Mutations in a minibinder against a ribonuclease P protein

The target was the protein component of ribonuclease P, the enzyme that trims the 5′ ends of precursor tRNAs, from a bacterium of the Parcubacteria group.

Target sequence: MLAKKYRLAKEKDFKKIIASGRSFFSPSFRLRYLATNLDFSRLAVIVSAKISKKATVRNRLKRQMREIIRLNLKQIKPGYDILVYFKNQALGKDYHELEQEFISALKKLRLV

Starting binder, a helical design of 78 residues: GEEEELEAATERAIWLIDEFVDDKERGYSASFFAFLVNYLKNLLKKLEKTDNKELIKEAKKEIKKVKAAKKAAEKREQ

The target site combined a helix bearing Glu11, Phe14, Lys15, Ile18 and Ala19 with strands bearing Phe25, Arg30, Arg32, Ile46, Leu83 and Tyr85, and had further basic residues around it. The binder met it with its first two helices and the loop between them. All structures and binding changes here were computed, and none was measured in the lab.

The first mutant changed phenylalanine 35 to asparagine, in the binder's second helix, where the ring had rested on the target's Lys15 and Ile18. It was predicted to bind far worse than the starting design. Asn35 reached only Lys15, and the binder's Phe32 also lost Ile18. A small polar side chain probably left this hydrophobic cluster poorly supported.

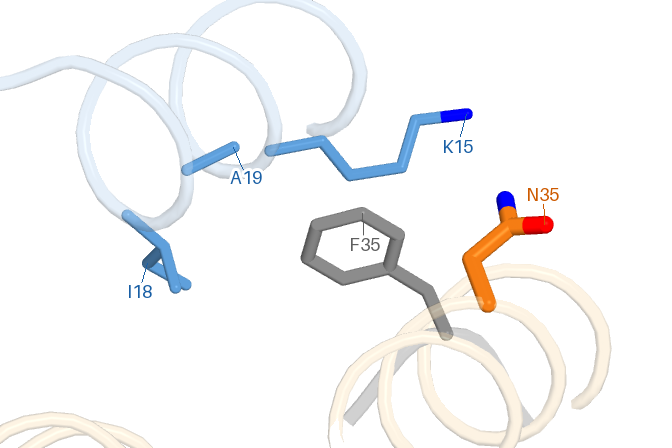
Phenylalanine 35 to asparagine near target Lys15, Ile18 and Ala19, with the old side chain gray, the new one orange and the target's residues blue. The close-ups each come from a single predicted structure, whose polar contacts are dashed; the description keeps to bonds found in a majority of the models.

Next door, leucine 36, which lay against the target's Ile18, was changed to tyrosine. For this binder, the mutation hindered predicted binding. Tyr36 kept Ile18 and added Lys15, but the binder's Phe32 and Phe35 came off Ile18, and its Phe20 off the target's Leu83. The larger ring seemed to displace its neighbours.

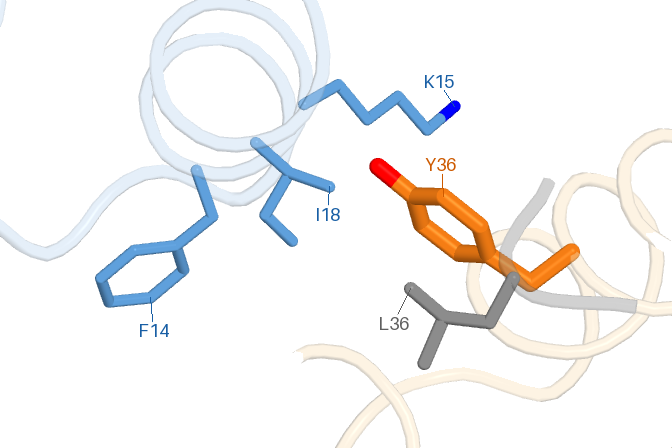
Leucine 36 to tyrosine, with target Phe14, Lys15 and Ile18.

Phenylalanine 32 to leucine altered a residue spanning Glu11, Phe14, Lys15 and Ile18 on the target helix. The outcome was a less stable modelled complex. Leu32 held only Glu11 and Lys15, and a new hydrogen bond from binder Ser31 to Lys15 did not compensate. Leucine was probably too short to reach the hydrophobic pair.

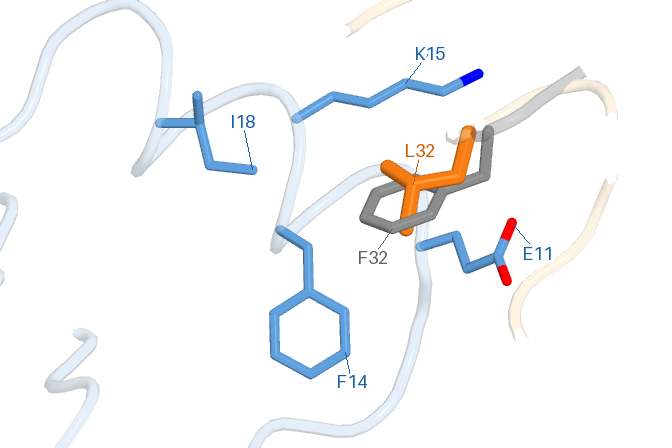
Phenylalanine 32 to leucine, with target Glu11, Phe14, Lys15 and Ile18.

At the end of the binder's first helix, aspartate 22, which leaned on the target's Ser48, was changed to glycine. This variant was expected to surpass the starting design in binding, and it became the working design. Gly22 made a backbone-to-backbone hydrogen bond with the target's Ala49. The binder's Glu25 also gained a salt bridge to Arg58, and its Arg26 a hydrogen bond to the Val45 backbone. Removing the aspartate may have let the main chain settle against the target.

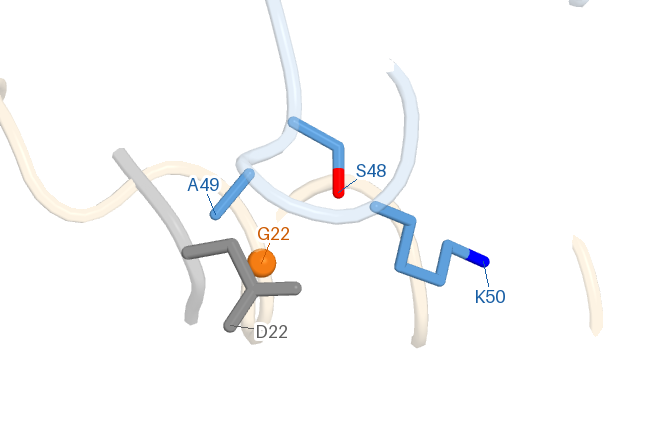
Aspartate 22 to glycine, with target Ser48, Ala49 and Lys50.

Lysine 24 to glutamate reversed a charge in the binder's loop, at a residue with no lasting target contact. Predicted binding was preserved, and the working design stayed as it was. Glu24 only grazed the target's Ala49, so its charge presumably had little to act on.

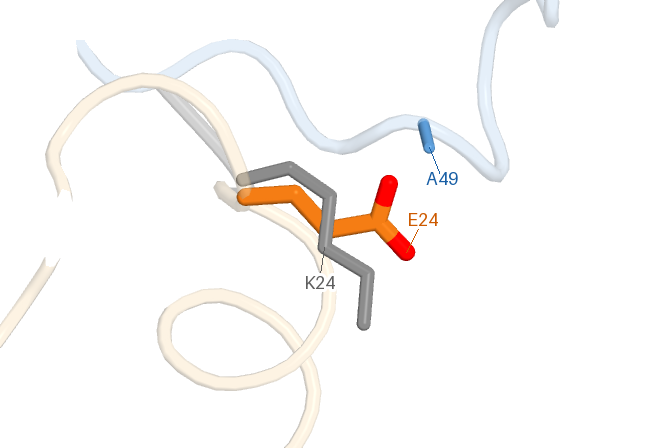
Lysine 24 to glutamate, with target Ala49.

Phenylalanine 32, lying across the target's Glu11, Phe14, Lys15 and Ile18, was then changed to tryptophan. The mutant was predicted to bind far less avidly than the working design. Trp32 touched the same residues, but binder Phe20 lost the target's Leu83. The bulkier indole may have propped the surfaces apart, although the contacts hardly accounted for so large a drop.

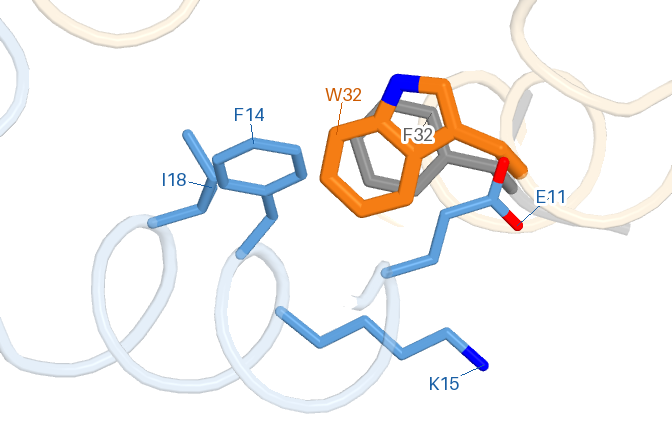
Phenylalanine 32 to tryptophan, with target Glu11, Phe14, Lys15 and Ile18.

Phenylalanine 35 to tyrosine added a hydroxyl to the ring that met the target's Lys15 and Ile18. In the model this variant bound about as well as the working design, and it was not kept. Tyr35 touched only Lys15, and binder Arg12 came near the like-charged target Arg32. Since tyrosine and asparagine both gave up Ile18, their different outcomes suggested that a large ring mattered more here than that contact.

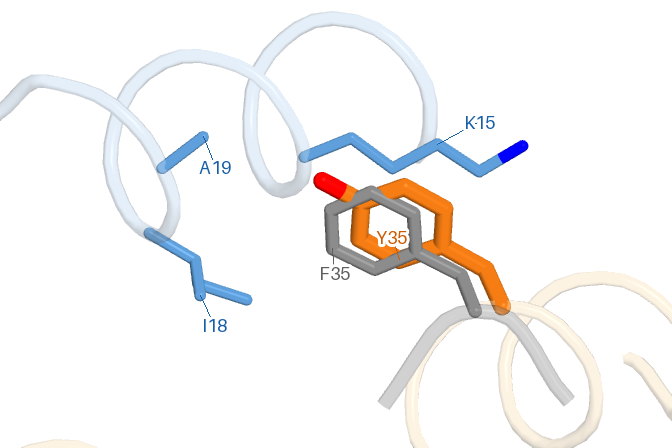
Phenylalanine 35 to tyrosine, with target Lys15, Ile18 and Ala19.

Leucine 36, on the target's Ile18, was next changed to phenylalanine. The mutation hindered computed binding. Phe36 kept Ile18, but again the binder's Phe32 and Phe35 lost it and Phe20 lost Leu83, while binder Arg12 approached target Arg32. The same packing losses with both aromatics pointed to ring bulk, rather than tyrosine's hydroxyl, as the problem.

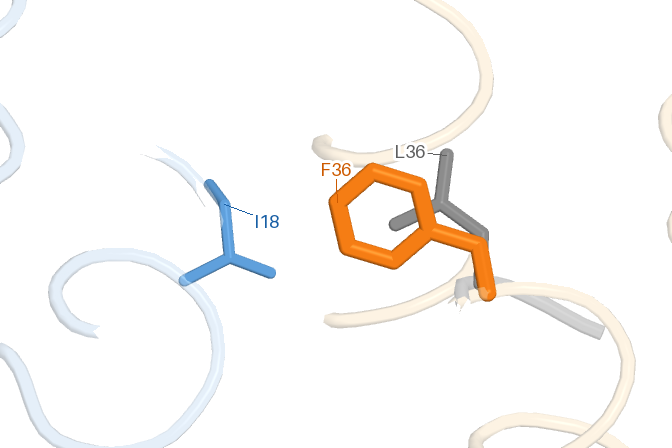
Leucine 36 to phenylalanine, with target Ile18.

Farther along the second helix, tyrosine 39 to phenylalanine removed the hydroxyl from a ring covering the target's Ile18 and Ala19. This left the predicted stability of the complex essentially unchanged, and tyrosine was retained. Phe39 covered the same residues, so the ring apparently did the work.

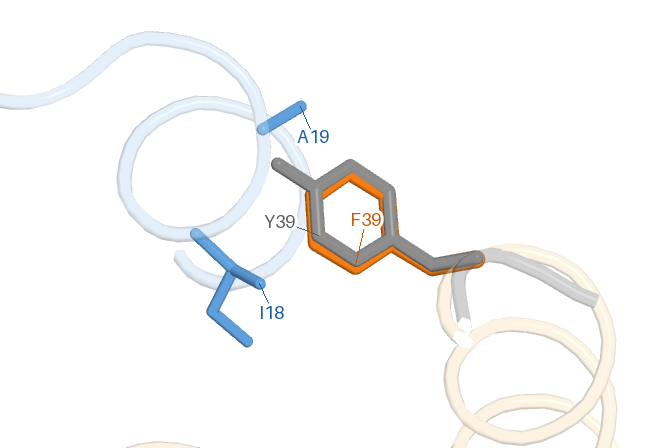
Tyrosine 39 to phenylalanine, with target Ile18 and Ala19.

In the first helix, tryptophan 15, which lay against the target's Arg30 and Tyr85, was changed to glutamate. The variant was expected to bind better than the working design and took its place, carrying Gly22 along. Glu15 formed salt bridges with the target's Arg30 and Lys87 and hydrogen-bonded to Tyr85 while still packing on it. A carboxylate probably suited this basic patch better than an indole did, enough to outweigh binder Phe35 slipping off Ile18.

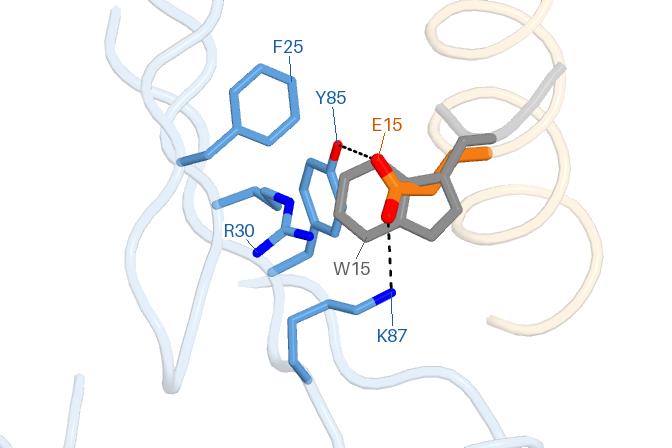
Tryptophan 15 to glutamate, with target Phe25, Arg30, Tyr85 and Lys87.

Leucine 16 to arginine replaced a side chain nestled among the target's Ile18, Arg32 and Tyr85. The consequence was greatly weakened predicted binding. Arg16 touched only Arg32, setting two positive charges together. Binder Phe20 picked up Tyr85, but Glu15 lost both Tyr85 and Lys87. Repulsion and lost hydrophobic packing probably both contributed.

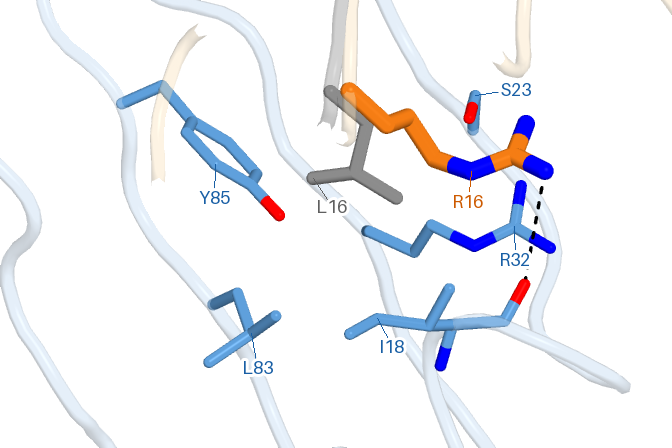
Leucine 16 to arginine, with target Ile18, Arg32 and Tyr85 among the residues drawn.

Near the binder's amino terminus, glutamate 3, which had no regular contact with the target, was changed to glutamine. The mutant was expected to bind much as the working design did and was set aside. Gln3 likewise stayed clear of the target.

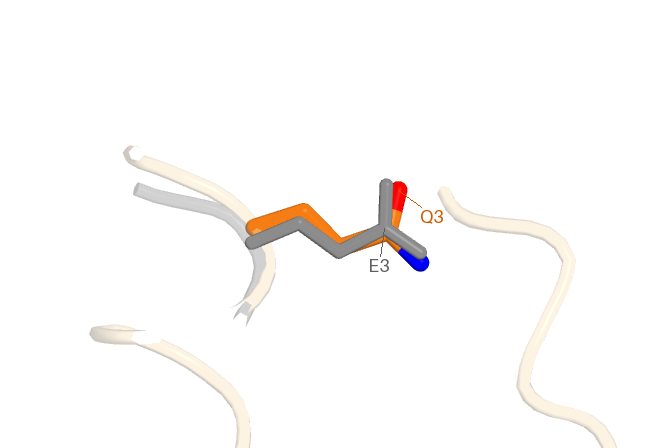
Glutamate 3 to glutamine, with no target residue close enough to draw.

Glutamate 62 to methionine, in the binder's third helix, also changed a residue without a steady partner on the target. Modelled binding was about the same, and the mutation was not carried forward. Met62 found no partner either, apparently lying too far from the site.

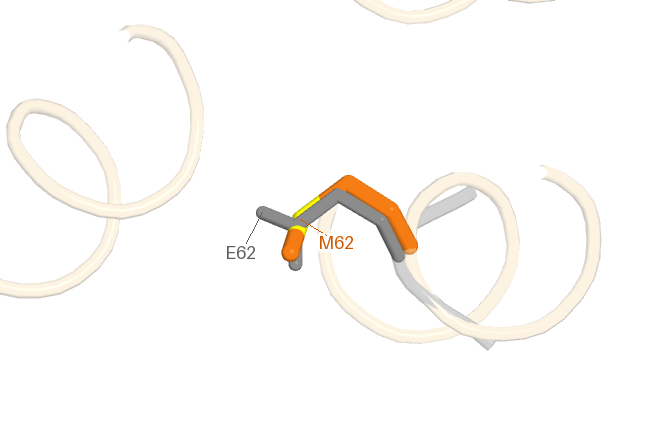
Glutamate 62 to methionine, with no target residue within drawing range.

Glycine 22, whose backbone bonded to the target's Ala49, was changed to leucine. The mutation was neutral for predicted binding, so glycine stayed. Leu22 kept that bond and packed against the target's Lys50. The binder's Glu19 gained a hydrogen bond to Ser48, its Lys24 touched Ala49 and Arg58, and its Arg26 left the like-charged Arg66, all without net benefit. The earlier gain therefore probably came from losing aspartate and making the backbone bond, rather than from glycine's smallness or flexibility.

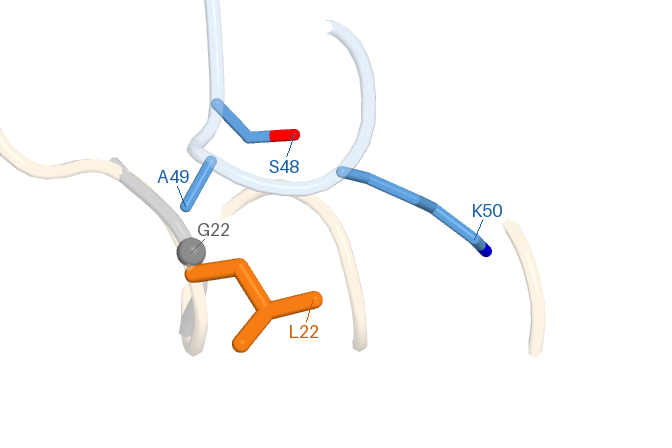
Glycine 22 to leucine, with target Ser48, Ala49 and Lys50.

Glutamate 25 to glutamine neutralized a loop residue that formed a salt bridge with the target's Lys62. The modelled complex was about as stable as before, and glutamate was retained. Gln25 hydrogen-bonded to the target's Asn59 instead, while binder Arg26 bonded to the Ala9 backbone and moved away from Arg66. The loop seemed able to trade one set of polar contacts for another.

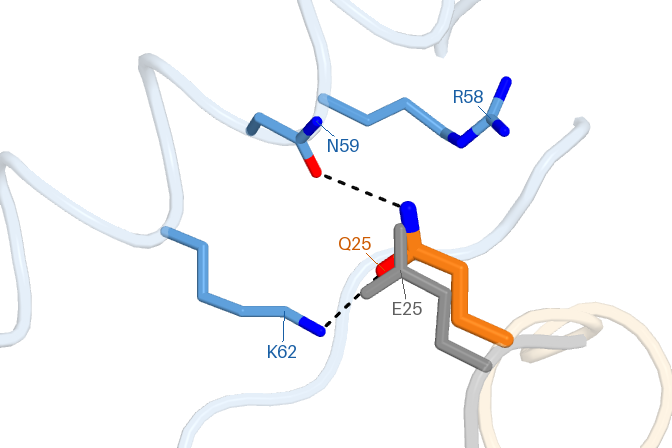
Glutamate 25 to glutamine, with target Arg58, Asn59 and Lys62.

Leucine 16, between the target's Ile18, Arg32 and Tyr85, was then changed to tyrosine. This variant was expected to fall far short of the working design in binding. Tyr16 packed on the target's Ser23, Phe25, Arg30, Arg32 and Tyr85 and hydrogen-bonded to Ser23 and the Leu31 backbone, and binder Glu19 gained a salt bridge to Arg30. Yet position 16 no longer reached Ile18, and Glu15 again lost Tyr85 and Lys87. Arginine had caused those same losses, suggesting that larger side chains fitted poorly here whatever their charge.

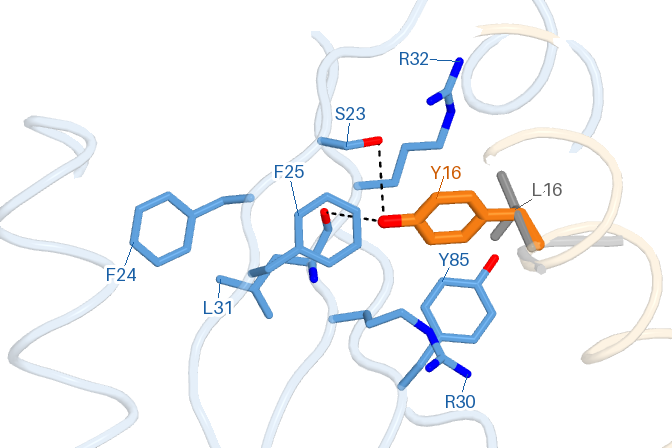
Leucine 16 to tyrosine, with target Ser23, Phe25, Arg30, Arg32 and Tyr85 among the residues drawn.

Glutamate 19 to tryptophan changed a first-helix residue resting on the target's Tyr85. Predicted binding was greatly weakened. Trp19 spread over the target's Arg30, Ile46 and Tyr85, and binder Phe35 regained Ile18, but Glu15 lost its hydrogen bond to Tyr85 and its salt bridge to Lys87. The indole probably crowded that network, and removing an acid from beside a basic surface may have added to the cost.

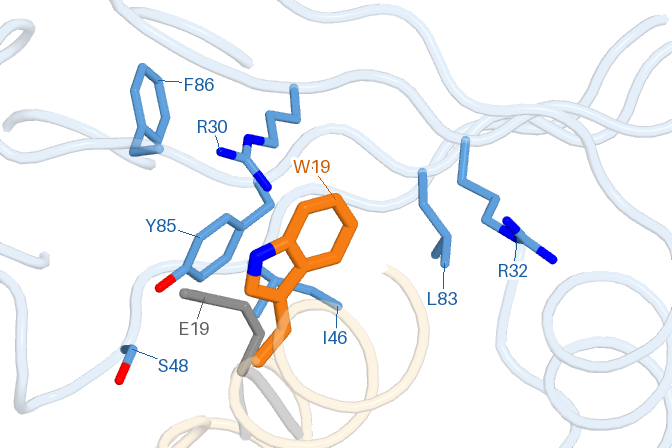
Glutamate 19 to tryptophan, with target Arg30, Ile46 and Tyr85 among the residues drawn.

The best design thus carried aspartate 22 to glycine and tryptophan 15 to glutamate. It was predicted to bind far better than the starting design, with a confidently modelled interface.

Final binder: GEEEELEAATERAIELIDEFVGDKERGYSASFFAFLVNYLKNLLKKLEKTDNKELIKEAKKEIKKVKAAKKAAEKREQ

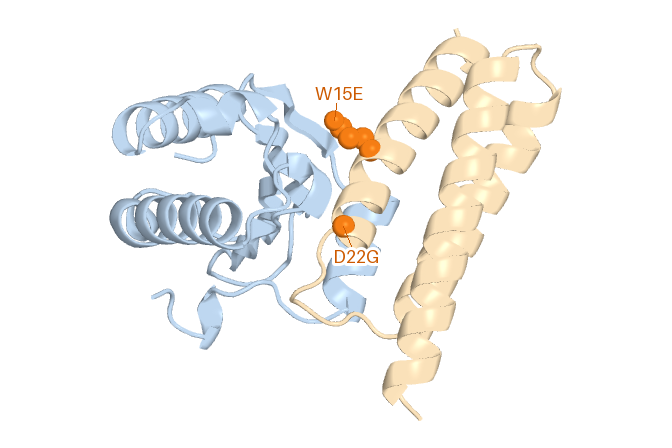
The final complex, with the target pale blue, the binder pale orange and the side chains that differ from the start as orange spheres.

The predictions favored a closely fitted hydrophobic core around the target's Phe14 and Ile18. On the binder, that meant leucine at 16 and 36, phenylalanine at 32, and either phenylalanine or tyrosine at 35 and 39. Binder Phe20, which reached the target's Phe14, Ile18, Ile46 and Leu83, also belonged to this core but was never varied.

Beside the core, the predictions favored glutamate at binder position 15, facing the target's Arg30, Tyr85 and Lys87, and glutamate over tryptophan at 19. At 22 they favored glycine or leucine, with the backbone bonded to the target's Ala49. Positions 3, 24, 25 and 62 tolerated the changes tried. The things to avoid were extra bulk at 16, 19, 32 and 36, smaller side chains at 32 and 35, and a positive charge against the target's Arg32. Added contacts did not pay in these models when they came at the expense of the core packing or the Glu15 network.